# Designing a minibinder against an actinomycete cupin

The target is a cupin from Actinomycetes, possibly a single domain of it: MKRLAATTAAALAVITAPSATATPAEGDVERTDLASGTSSEPVQIDTTGPTTLYVQELLLHPPSSSGWHTHPGPEHTVITGGTVSIQAAQQCAPTPYLAGQAIFIPAGVPHIVRNDSPHDANAVVTYTLPADAPVRVDAPPACP

The starting binder: SEKEALYKRIDEALLEAARIYEEEGEEAAVAYLKERGRNDPAFKKTIDRMLEGNLAGWLQGARIDAIELSEEAQ

All structures and binding effects here are computed predictions, and none has been measured in a lab.

## Helix 4 and the loop around target D116

The first variant is G61A, at a glycine in binder helix 4 that grazes target T83 and L98. Probably, it leaves the binder holding the target much less tightly. No reliable bound structure emerges, and the glycine's faint contacts don't explain why. The starting design stays as the reference, meaning the best so far, on which each variant is built.

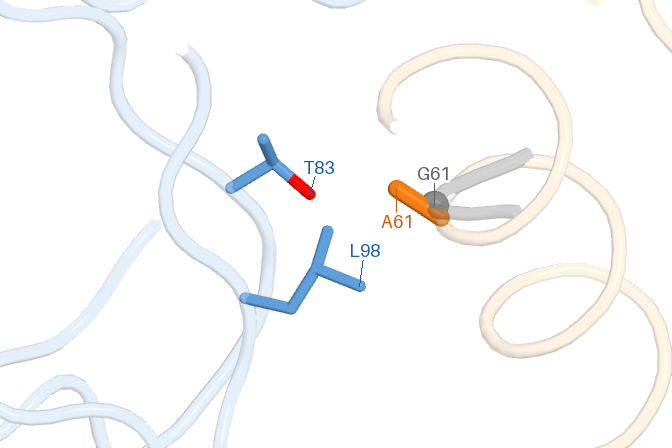
G61A beside target T83 and L98, with the old side chain gray, the new one orange and target residues blue. Dashes in these pictures mark polar contacts in a single prediction; the text goes by what most predictions agree on, which may be fewer bonds.

Next is Y7W+R49W+D65A. Binder Y7 lies against target P62 and P118 and hydrogen-bonds to the P62 backbone. Binder R49 forms a salt bridge with target D116 near the like-charged R114, and binder D65 touches target H119. Predicted verdict: a large loss, with no dependable placement. Removing the salt bridge may contribute, but the mutations can't be separated.

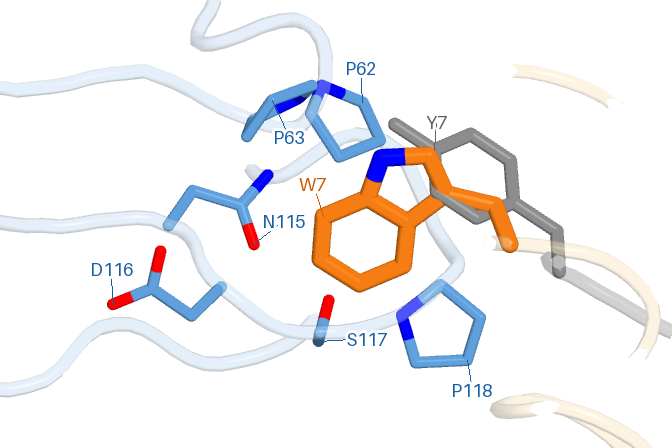
Y7W with target P62, P63 and N115 through P118.

## Helix 3 at target P94

E52F replaces a helix 3 glutamate that rests against target P94. It is predicted to impair binding severely, leaving the binder's position uncertain. Aromatic rings often stack well on proline, but this one may be too bulky here.

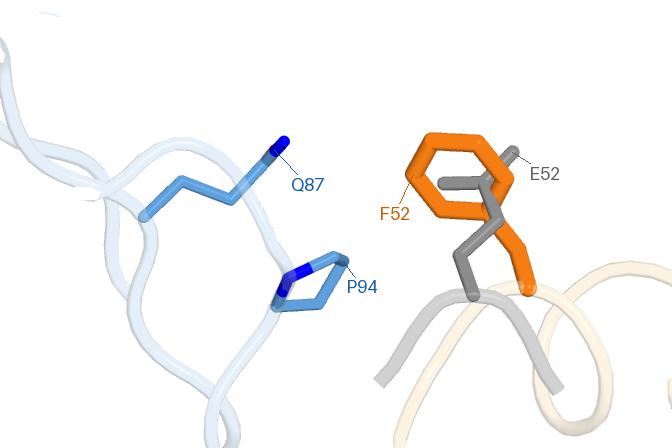
E52F near target Q87 and P94.

E52A changes the same glutamate to alanine. Its predicted affinity, set against the reference, comes out ahead, so it becomes the new reference. The alanine still touches target P94, binder M50 gains contact with target D116, and binder Y7 loses its backbone hydrogen bond. Taken with E52F, this suggests a preference for a small side chain, a methyl being enough to meet the proline ring.

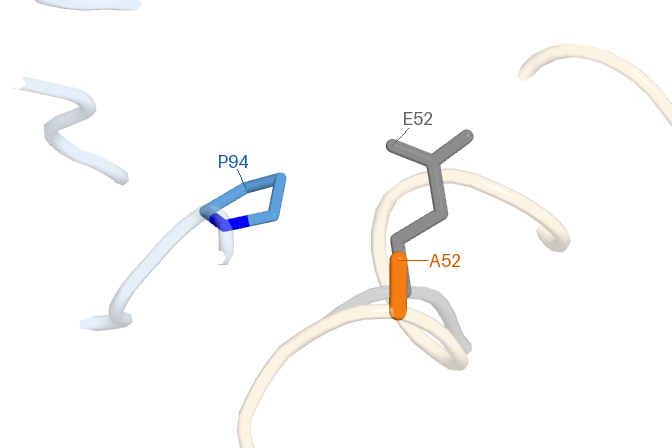
E52A next to target P94.

## Helix 1 and the target loops

In K3R+L14I+L69E, binder K3 starts out against target P63, L14 at the edge of target P118, and L69 against target H119. The calculations indicate that the set strongly disfavors complex formation, and they give no trustworthy arrangement. Putting a charge in place of a nonpolar contact at position 69 is one possible cost.

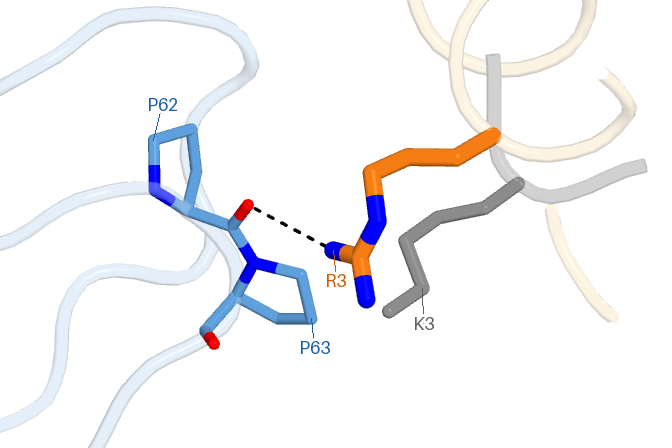
K3R beside target P62 and P63.

L14Y+R49Y+L69V changes those same two leucines and the arginine paired with target D116. With it, the modelled association seems to deteriorate sharply, and no clear binding mode remains. Tyrosine can't supply the salt bridge, though either leucine mutation could also matter.

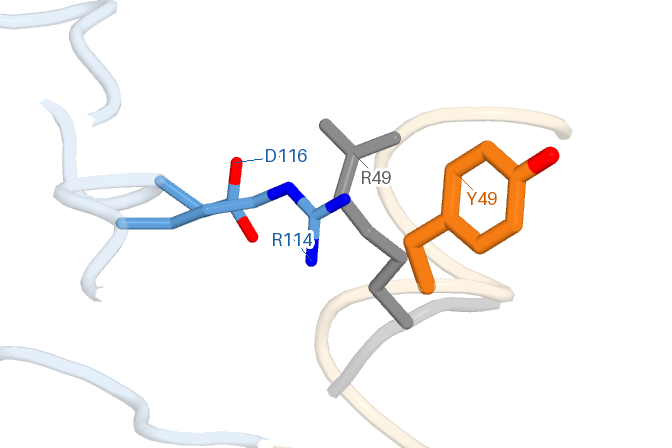
R49Y laid onto the reference pose, with target R114 and D116.

In D11E+A18V+G57A, binder D11 touches target P118 and hydrogen-bonds to H119. Binder A18 has no steady partner, and G57 just brushes target P96 and L98. Probably, the variant binds far less tightly. Its contacts are uncertain, but a longer acid might misplace the hydrogen bond, or an added methyl might crowd the target.

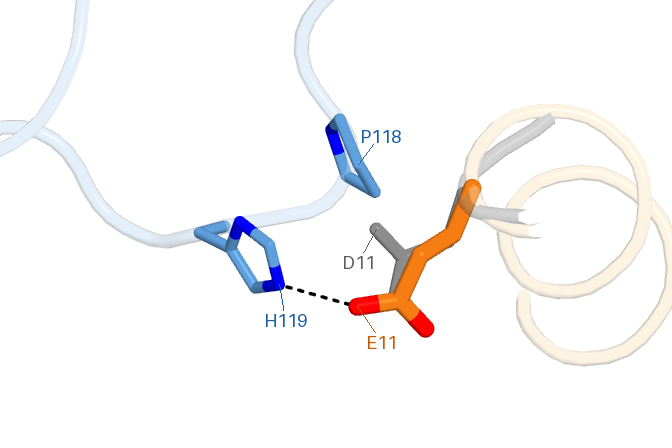
D11E with target P118 and H119.

## The surface between target T83 and P118

Y7V+K44R+W58Y spans three helices. Binder Y7 now contacts target P63, S117 and P118, K44 has no consistent contact, and W58 covers target T83, S85, P96 and S117. Predicted verdict: a gain, and all three mutations join the reference.

The binder shifts on the target. Its Y58 keeps target T83, S85 and S117, gives up P96, and hydrogen-bonds to the D116 side chain and the backbones of R114 and D116. Binder V7 touches only target P118, while R44 stays uninvolved. Elsewhere, binder R49 leaves target R114 and meets P63, binder M50 reaches target S117, binder D11 trades packing against target P118 for H119, and binder T46 loosens from target D116. The tyrosine's hydrogen bonds and reduced charge repulsion are plausible reasons, although no mutation is tested alone.

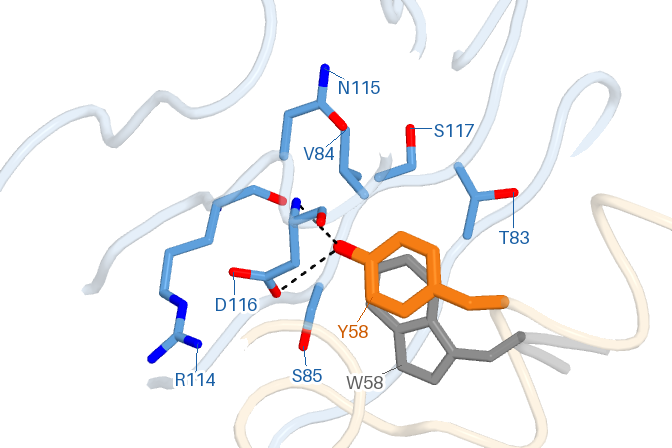
W58Y among target T83 through S85 and R114 through S117.

M50V+Y58A+I64E changes that tyrosine, the methionine against target D116 and S117, and an isoleucine skimming target L98. It is expected to impair binding badly, with no credible docking. Alanine has neither ring nor hydroxyl, which could account for much of the loss.

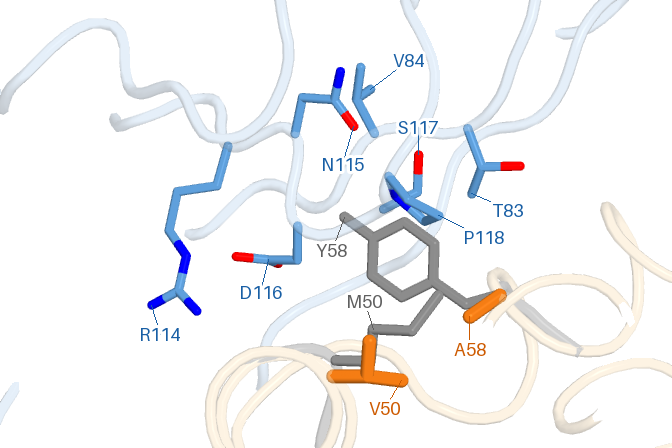
Y58A and M50V laid onto the reference pose, with target T83, V84 and R114 through P118.

In I10F+D11T+M50Y, the original residues meet target P118, H119 and the D116/S117 pair, respectively. The computed affinity comes out far behind the reference, and the complex is poorly defined. Two new rings might overcrowd this target loop, and threonine may not preserve the bond to H119.

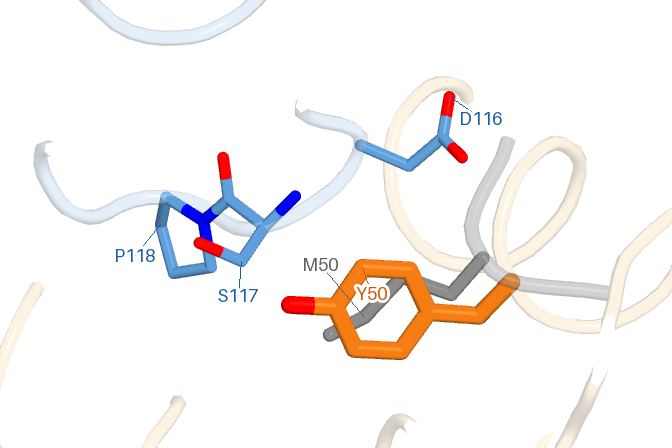
M50Y laid onto the reference pose, by target D116, S117 and P118.

G57M+Y58T+Q60M stays within helix 4, where G57 lightly contacts target T83, P96 and L98, Y58 makes its hydrogen bonds, and Q60 leans on target L98. The calculations indicate that it strongly disfavors the complex, leaving no settled geometry. Threonine has a hydroxyl but is presumably too short to stand in for tyrosine.

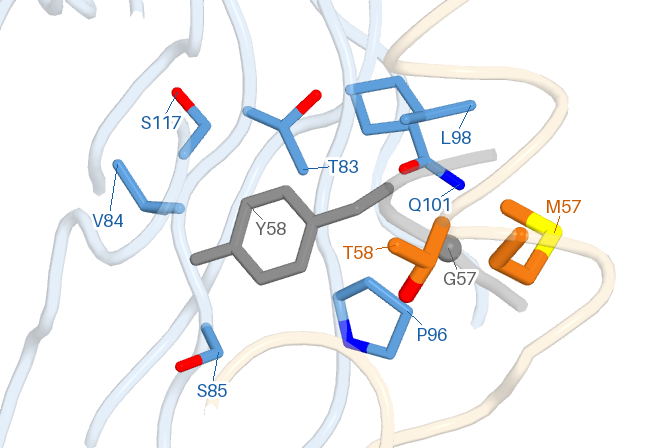
Y58T and G57M with target T83 through S85, P96, L98, Q101 and S117.

## Helices 3 and 4, from target P63 to L98

T46Y replaces a helix 3 threonine that only just reaches target D116 and P118. With it, the modelled association seems to improve, and the mutation is carried forward. Binder Y46 lies against target P63, S117 and P118, while binder M50 loses target S117. The larger side chain likely bridges the two target loops, offering their prolines a flat aromatic surface.

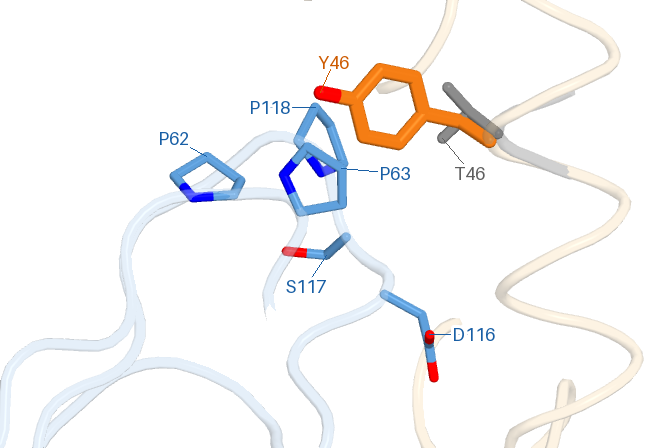
T46Y with target P62, P63 and D116 through P118.

Y46F+R49E+Q60R changes the new tyrosine, the arginine contacting target P63 and D116, and the glutamine on target L98. Probably, it leaves binding much weaker, and no convincing complex results. Glutamate facing target D116 would turn attraction into repulsion, so this says little about whether binder Y46 needs its hydroxyl.

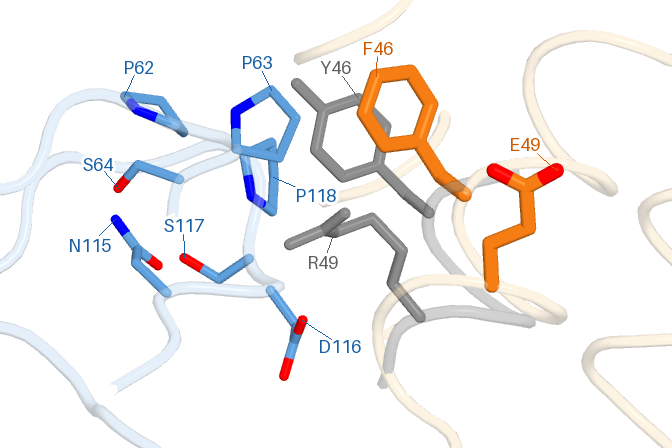
Y46F and R49E laid onto the reference pose, with target P62 through S64 and N115 through P118.

Y58F+Q60I+G61R alters the hydrogen-bonding tyrosine and the glutamine and glycine beside target L98. Predicted verdict: a large loss. Binder F58 still touches target T83, D116 and S117 but loses S85 and all its hydrogen bonds. Binder I60 hardly reaches target L98, which binder R61 now contacts. Binder M50 regains target S117, but V7 leaves target P118 and G53 loses its backbone hydrogen bond to target S85. This fits an important role for the hydroxyl, without isolating it.

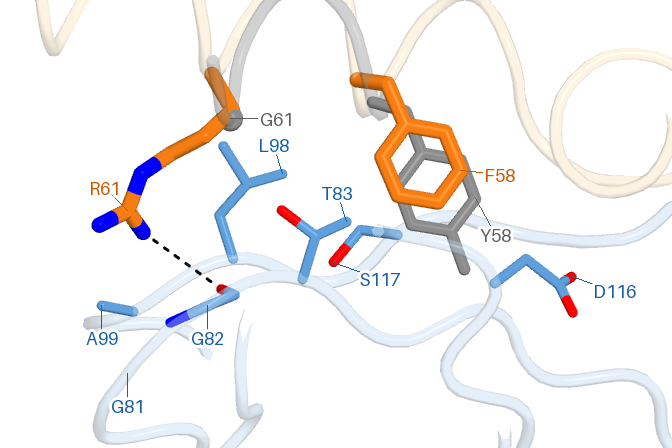
Y58F and G61R with target G81 through T83, L98, A99, D116 and S117.

Y46T+A52E+Y58W restores three starting residues, replacing both interface tyrosines and an alanine now at the fringe of target P94 and R114. Its predicted affinity comes out far behind, with no assured placement. That agrees with the earlier gains and suggests binder V7 and R44 aren't sufficient by themselves.

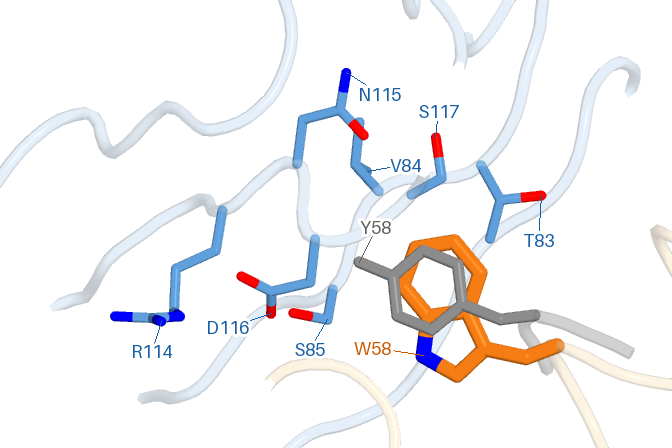
Y58W among target T83 through S85 and R114 through S117.

Y46A+N54Y+Q60I changes the tyrosine between the target loops, the glutamine on target L98, and a loop asparagine that touches target P96 and hydrogen-bonds to the P94 backbone. The modelled association seems to deteriorate greatly. The new contacts can't be read reliably, but losing both the ring at 46 and the asparagine's bond is a plausible cause.

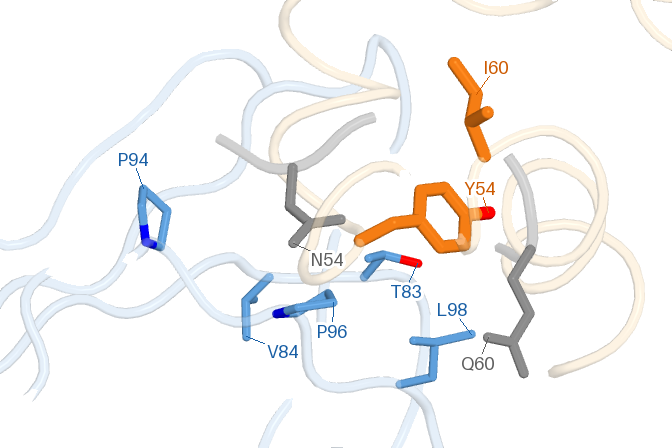
N54Y and Q60I laid onto the reference pose, with target T83, V84, P94, P96 and L98.

## The whole interface

The best design carries Y7V+K44R+T46Y+E52A+W58Y, has a confidently modelled interface, and is predicted to bind far better than the start: SEKEALVKRIDEALLEAARIYEEEGEEAAVAYLKERGRNDPAFRKYIDRMLAGNLAGYLQGARIDAIELSEEAQ

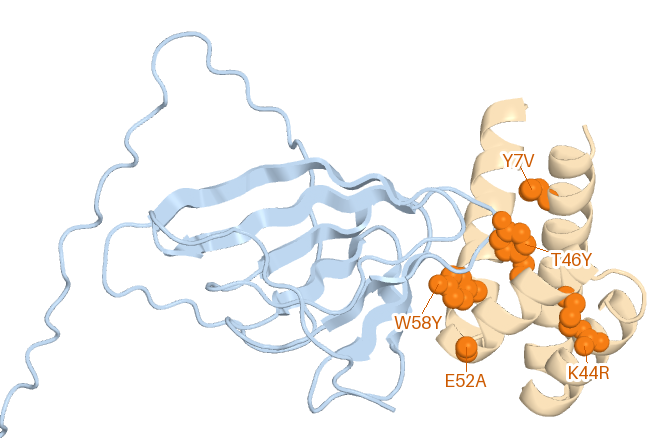
The final complex, with the target pale blue, the binder pale orange and side chains that differ from the start as orange spheres.

The predictions favor a binder centered on the target loop from D116 to H119. They favor tyrosine at binder position 58, with its ring on target T83 and S85 and hydrogen bonds to R114 and D116. They also favor tyrosine at 46, between target P63 and P118, and a small residue at 52. Only those last two gains come from single mutations.

Around these positions, the favored design keeps a positive R49 for target D116, nonpolar V7 and I10 for target P118, D11 for target H119, N54 for the target P94 backbone, and Q60 for target L98. The evidence for these is less direct, since each changes only alongside other mutations.

The clearest things to avoid are phenylalanine at binder position 52 and alanine at 61. Every combination that removes binder R49 or Y58, or replaces G57 or G61, is also predicted to bind much worse.